# Edits to a minibinder against CoA pyrophosphatase

Target, CoA pyrophosphatase from Alphaproteobacteria: MKDKSDFTHKLPLKASAVLVPIVERGDQLSVMLTKRSSLLKSHSGQVSFPGGRCDDDDLHAMATALREAKEEINLPQSHVEVIGAMEDYETVTGYSVSPVVGFVNPNFNLILQQSEVEDVFEVPLDFILNEKNHTIESIHWRGKKRYYYVFPHEQYKIWGATAAMLVRFARLVNEYEQCAA

Starting binder: MRGMSPEEREEHAREWEAKVREYLQNNPDDRELHKENLRKIQARAAAGRRYPLARRIADAIGSMHLRVLESL

Here is the predicted structure of the unmutated complex.
Amino acid sequence: MKDKSDFTHKLPLKASAVLVPIVERGDQLSVMLTKRSSLLKSHSGQVSFPGGRCDDDDLHAMATALREAKEEINLPQSHVEVIGAMEDYETVTGYSVSPVVGFVNPNFNLILQQSEVEDVFEVPLDFILNEKNHTIESIHWRGKKRYYYVFPHEQYKIWGATAAMLVRFARLVNEYEQCAA
Amino acid sequence: MRGMSPEEREEHAREWEAKVREYLQNNPDDRELHKENLRKIQARAAAGRRYPLARRIADAIGSMHLRVLESL
């Protein structure tokens, strides 16, 4: 019996990918995030990474993440140094999200696809890595009380799957330093 | 959202590593690109006042992929 927290494992998951964009600005690192358009049918106005569903023509998750980033915010693939991916994240809405991690050269023309993205913003990486910012809230959804991470960011609430992936990212980075392997 | 037992976490990690291995085996150009990107980031981190943090991210994320690459 699988653990009771992942009932969606029995359904066909829809493949998707996101870019976790680590932006280099001088001596500072940040994570670039988007605010989804209020006109979208799903997850309207939520903070997310650039990304989306895999297309039939995408060869793999990296291709999806880079294509969507180019489409949504005009980030050229040449400005992204992909270094790997984190474990897939399964959403309660039936998606499997592959988080592709890349370093971003910010010297490009940021142009938003208005039908999909309302805003783009950056969060200091130190804020993400500080585990005191990994706060927990709850909501009732589909008959169950569910707990989720929230980052107390001053401009936009960072929560749900985006926050969960950022917590995983932070733990990987923080734990690696302690192991000094 | 998550309540995996230790055994379920270990199985999930094995499945993910197998996915990474399959991807790298089937995409040799990407395999070489990932290696090159890691080298470039590590060089930037070593070249001056560049961040230990950039190196930590590259190592933390990239070293798992590198371990898979070394096993191919």

All structures and binding changes described here were predicted by computation, not observed in experiments.

Step 1. With I57W, computed binding went down. The binder's I57, on helix 3, had sat among the target's hydrophobic F103, L125, F169 and V173, whereas the variant could not be placed reliably. An indole ring was probably too bulky for that pocket. The starting sequence remained the working design.

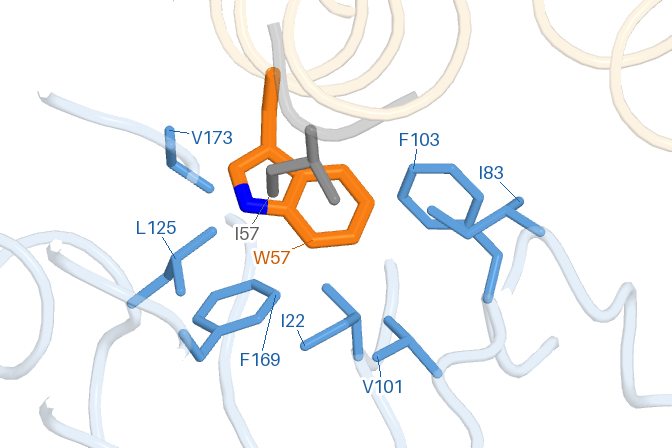
I57W near target F103, L125, F169 and V173, with the old side chain gray, the new one orange and the target's residues blue. In every panel, a dashed line is a polar contact in that particular model; some don't hold up in repeat predictions, and the text doesn't count them.

Step 2. R2D+I61Y lowered computed binding and was dropped. The binder's R2 had been near the like-charged target R168, while I61, on helix 3, had lain against target I83, G84, V101 and L172. No convincing complex emerged. Tyrosine may have crowded that nonpolar patch, though the pairing left the cause open.

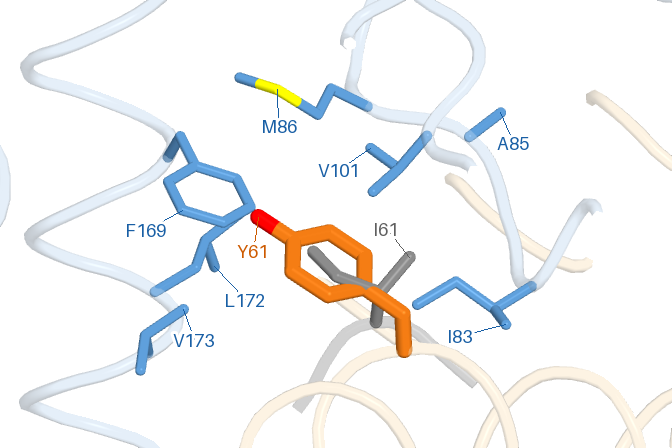
I61Y among target I83, M86, V101, F169 and L172.

Step 3. R2A+N37S left computed binding about level. A2 was clear of target R168, and S37 lost the asparagine's contact with target E81 and its hydrogen bond to the V82 backbone. The binder shifted, giving up contacts with target H60 while its R49 gained salt bridges to target E24 and E81. Gains and losses may have cancelled, and neither edit was kept.

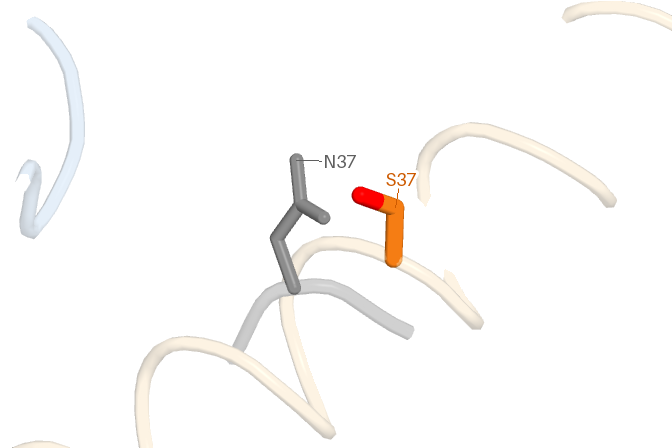
N37S, with the old binder laid onto the new pose.

Step 4. After I57V, computed binding was essentially unchanged. Valine still met target F103, F169 and V173, although it no longer reached L125. The pocket apparently tolerated a slightly smaller branched hydrophobe, but the working design retained isoleucine.

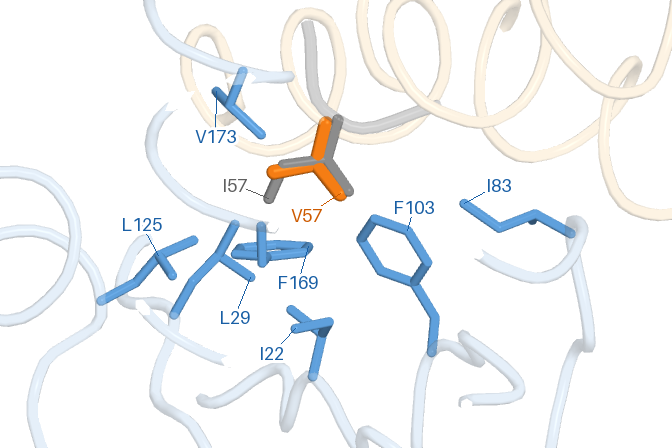
I57V with target F103, L125, F169 and V173.

Step 5. R2A alone made no appreciable difference to computed binding. It removed the positive charge near target R168, and the binder's H65 picked up a contact with target A85. Any repulsion from this terminal loop evidently cost little, and R2 stayed.

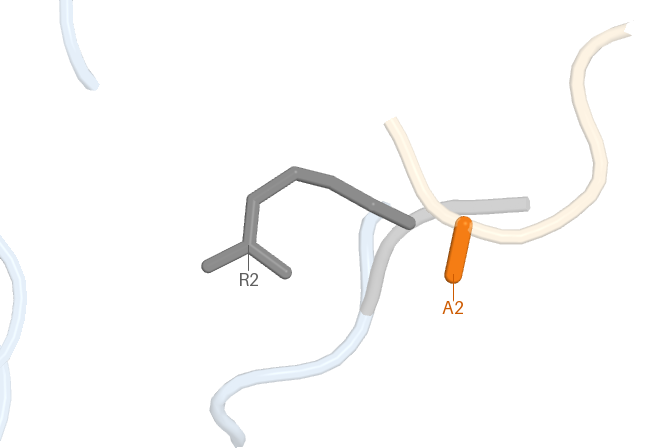
R2A, with the old binder superimposed on the new pose.

Step 6. I57E+A58L sent computed binding sharply down and was discarded. The variant had no dependable placement. A carboxylate in the hydrophobic pocket that had held I57 would be costly to bury. The binder's A58 had only grazed target I83, and leucine there may have added crowding, but the effects could not be separated.

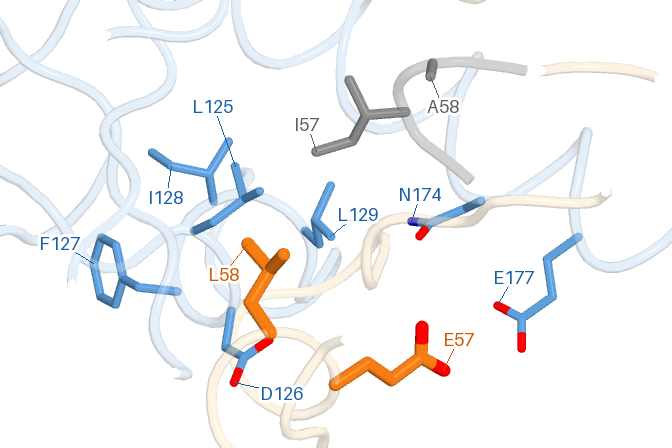
I57E+A58L laid onto the earlier design's pose, near target L125, D126, L129 and N174.

Step 7. With N37S+R49V, computed binding went up, and both edits entered the working design. S37, on helix 2, kept the hydrogen bond to the backbone of target V82 and rested on that residue instead of E81. Nearby, binder H34 gained a hydrogen bond to the backbone of target I83, which binder I41 now touched as well. In the binder's loop, R49 had brushed target D27, while V49 had no lasting contact. Helix 2 seemed better seated, despite losing the salt bridge from its R44 to target E24. Since N37S had brought no gain alongside R2A, the serine could not take sole credit.

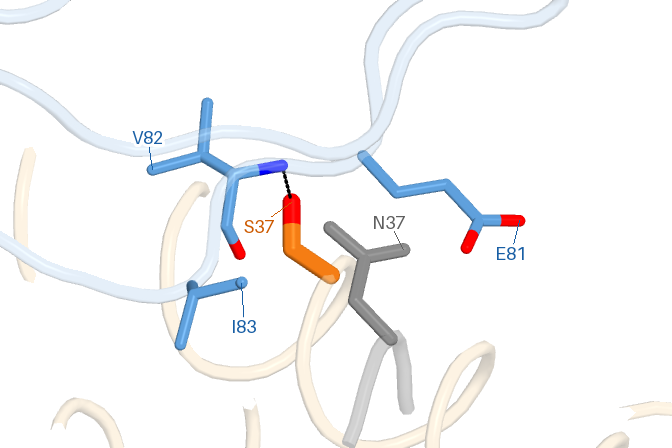
N37S beside target E81, V82 and I83.

Step 8. A60F drove computed binding far down. The alanine, on helix 3, had fitted against target V173 and Y176, and with phenylalanine the binder found no well-defined position. The helix probably ran too close to the target here to admit a ring, so A60 was retained.

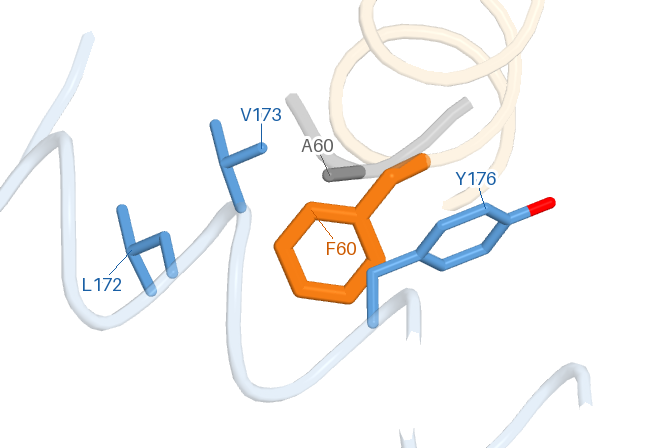
A60F next to target L172, V173 and Y176.

Step 9. For D30N+S37F, computed binding fell, and the pair was set aside. Binder D30 had leaned on target H60 and hydrogen-bonded to it, while S37 had held the backbone of target V82. The new complex was too uncertain to read. Phenylalanine has no hydroxyl and needs much more room, but losing the charge at binder position 30 could also have mattered.

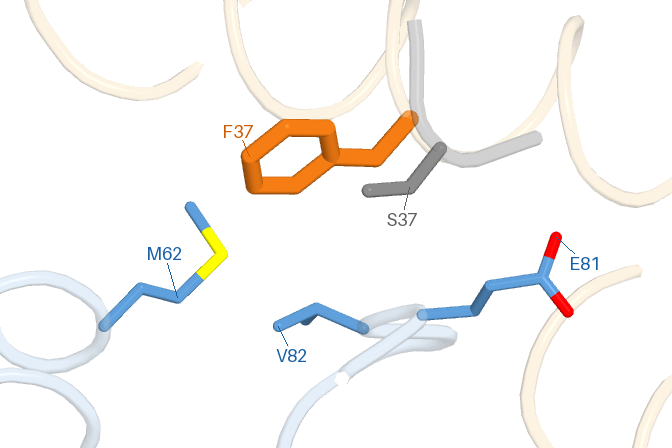
S37F near target M62, E81 and V82.

Step 10. W16L brought computed binding down. The tryptophan, on helix 1, had covered target M86 and E87; leucine kept E87 and reached L172 but let go of M86. The broad indole presumably matched this surface better than a compact aliphatic group, and it stayed.

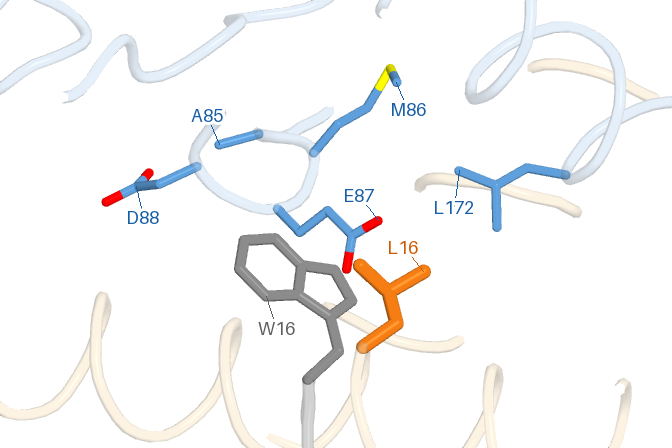
W16L with target M86, E87 and L172.

Step 11. Y51S raised computed binding greatly and was carried forward. The tyrosine, in the loop before helix 3, had pressed on the target's G26 and D27, whereas serine touched only D27. Elsewhere, binder N27 gained a hydrogen bond to target H60, and binder I57 lost contact with target F103. Removing a large ring from between the loops may have let the binder settle more comfortably, although the contacts hardly explained so large a gain.

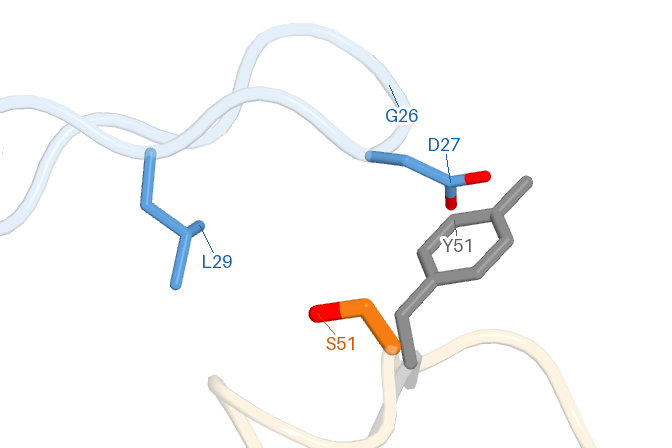
Y51S beside target G26, D27 and L29.

Step 12. On making L33T, computed binding went down, so the leucine stayed. From helix 2 it had reached the target's L66 and V82, while threonine merely skimmed target M62. The shorter, more polar side chain probably left that hydrophobic patch uncovered.

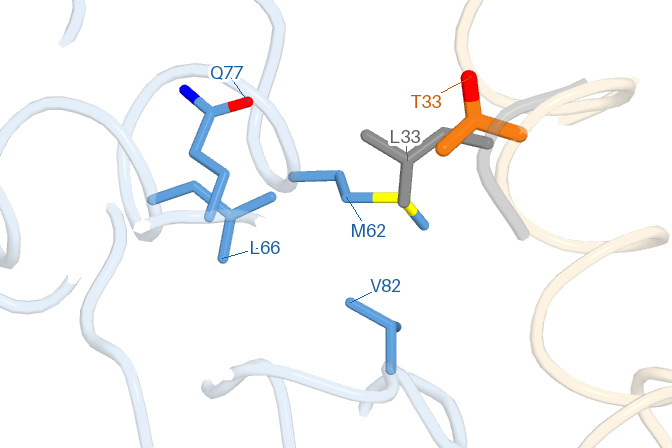
L33T with target M62, L66, Q77 and V82.

Step 13. I61M produced a steep drop in computed binding and was not kept. Methionine still contacted target I83, V101 and L172 and added M86, but lost G84 and F169. Binder A60 also came away from target V173, and binder H34 from target V82. Hydrophobicity alone seemed insufficient here, with the branched shape of isoleucine likely helping to seat the helices.

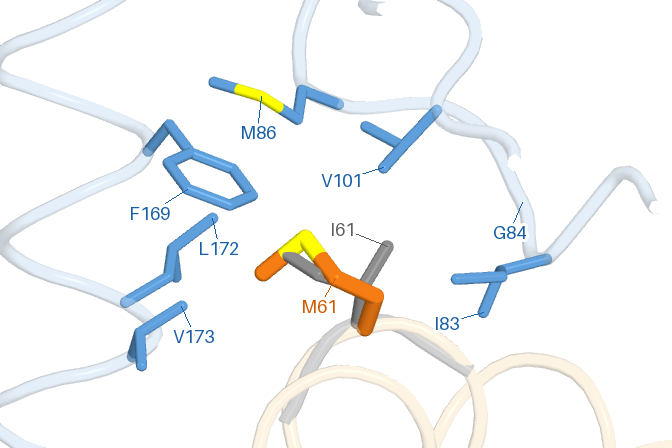
I61M among target I83, G84, M86, V101, F169 and L172.

Step 14. With K40M, computed binding held about steady. The lysine, on helix 2, had made glancing contact with target E81, and methionine lay more fully against it. A nonpolar chain on an acidic residue presumably offered little, and the working design kept K40.

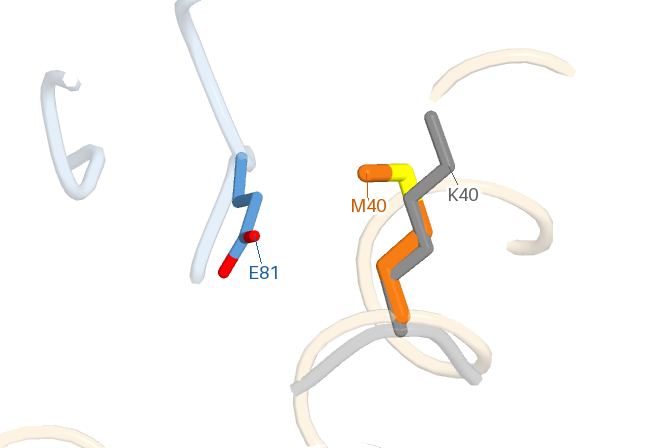
K40M beside target E81.

Step 15. I57P+D59F took computed binding a long way down and was rejected. Binder I57 had been in contact with target L125, F169 and V173, and D59 with target Y176; the variant gave no trustworthy arrangement. Proline lacks the backbone NH that a helix uses for hydrogen bonding, so it plausibly distorted helix 3, though D59F may have contributed.

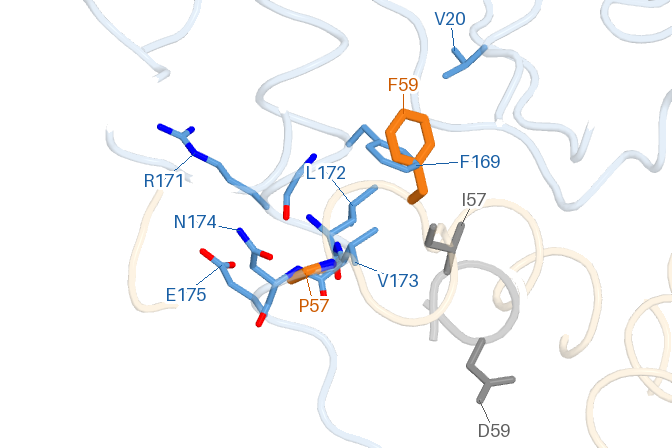
I57P+D59F laid onto the earlier design's pose, near target F169, L172 and V173.

Step 16. After W16Y, computed binding fell sharply, and tryptophan again stayed. Tyrosine preserved the contacts with target M86 and E87, reached L172 and hydrogen-bonded to the A85 backbone. However, binder H12 lost its hold on target E87, and binder Y23 left target H60, although binder K19 and D30 made new contacts with those residues. The local contacts did not explain the loss; helix 1 may have needed the full indole to sit well.

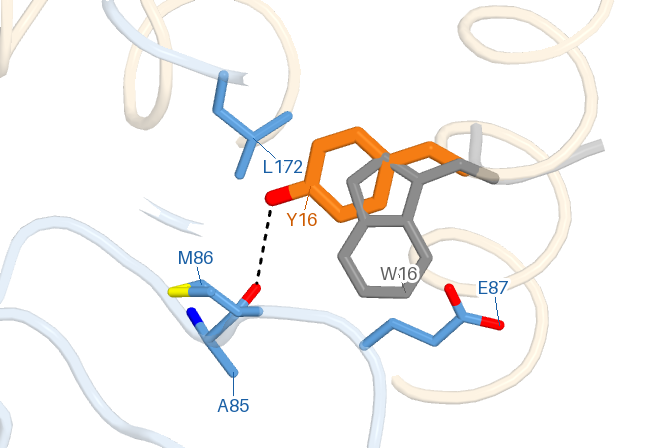
W16Y near target A85, M86, E87 and L172, with the old binder laid onto the new pose.

Step 17. R50L moved computed binding up and joined the working design. This loop arginine had formed salt bridges with target E24 and E81 while resting on F103. Leucine kept only the F103 contact, but binder R44 regained its bridge to target E24, and binder I57 returned to target F103. With R44 able to serve both glutamates, a second arginine was probably dispensable, and leucine suited the aromatic ring.

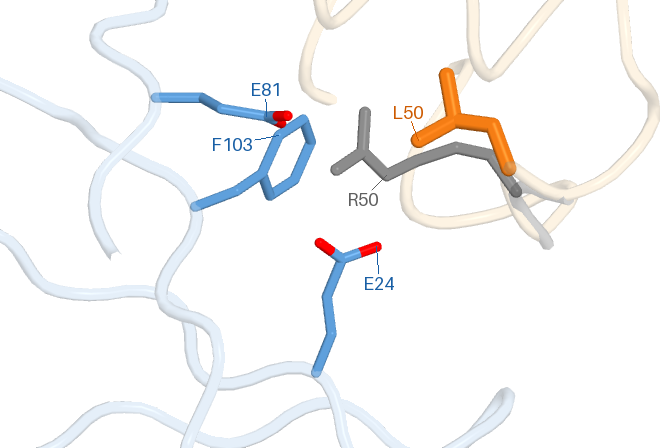
R50L with target E24, E81 and F103.

Step 18. With A54T+I61R, computed binding went down heavily, and neither edit was adopted. T54, on helix 3, kept the alanine's contact with target F103 and added a hydrogen bond to target E24. R61, however, scarcely reached target I83 and abandoned G84, V101, F169 and L172. Replacing a hydrophobic anchor with a charged residue was the likelier cause, though it was not tested alone.

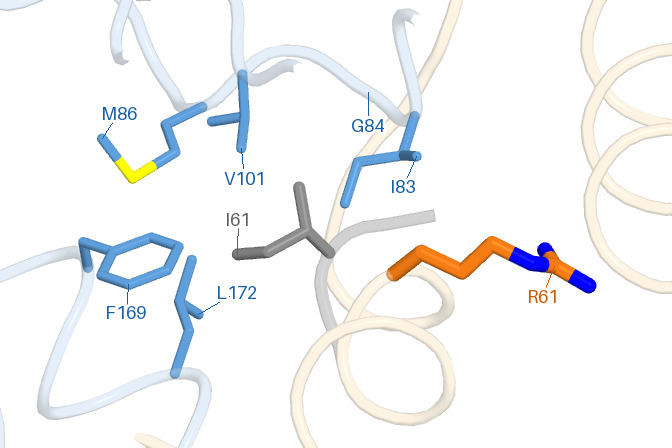
I61R near target I83, G84, V101, F169 and L172.

The best design overall was the working design from step 17, carrying N37S+R49V+R50L+Y51S, and its computed binding was far above that of the start.

Final binder: MRGMSPEEREEHAREWEAKVREYLQNNPDDRELHKESLRKIQARAAAGVLSPLARRIADAIGSMHLRVLESL

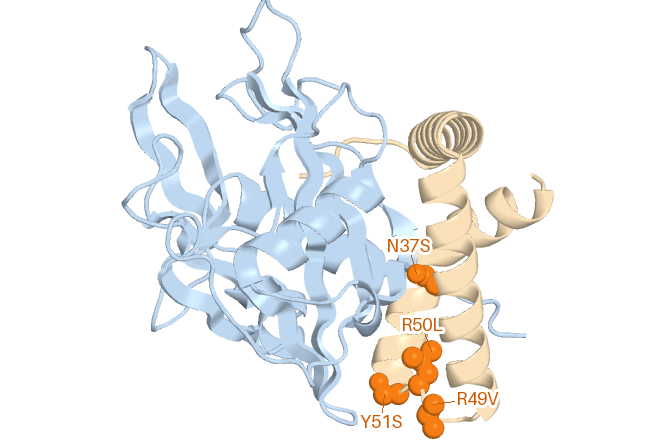
The final complex, with the target pale blue, the binder pale orange and the side chains that differ from the start as orange spheres.

The predictions favored a binder whose helix 3 fitted closely into the target's hydrophobic surface around I83, V101, F103, F169, L172 and V173. Binder position 61 did best with isoleucine, and even methionine was a poor substitute. Position 57 accepted isoleucine or valine but not tryptophan, and position 60 strongly preferred alanine to phenylalanine. Charge at 57 or 61 and proline at 57 also looked worth avoiding, although they appeared only in paired edits.

On the binder's other helices, the predictions favored tryptophan at 16 over target M86 and E87, and leucine at 33 against target L66 and V82; the smaller replacements tried at both sites lowered computed binding. A small hydrogen-bonding residue at binder position 37 suited the backbone of target V82, with serine's benefit seen only together with R49V. In the binder's loop before helix 3, the preference was for less bulk and less charge: serine at 51 beside target D27 and leucine at 50 on target F103, leaving binder R44 to pair with target E24 and E81.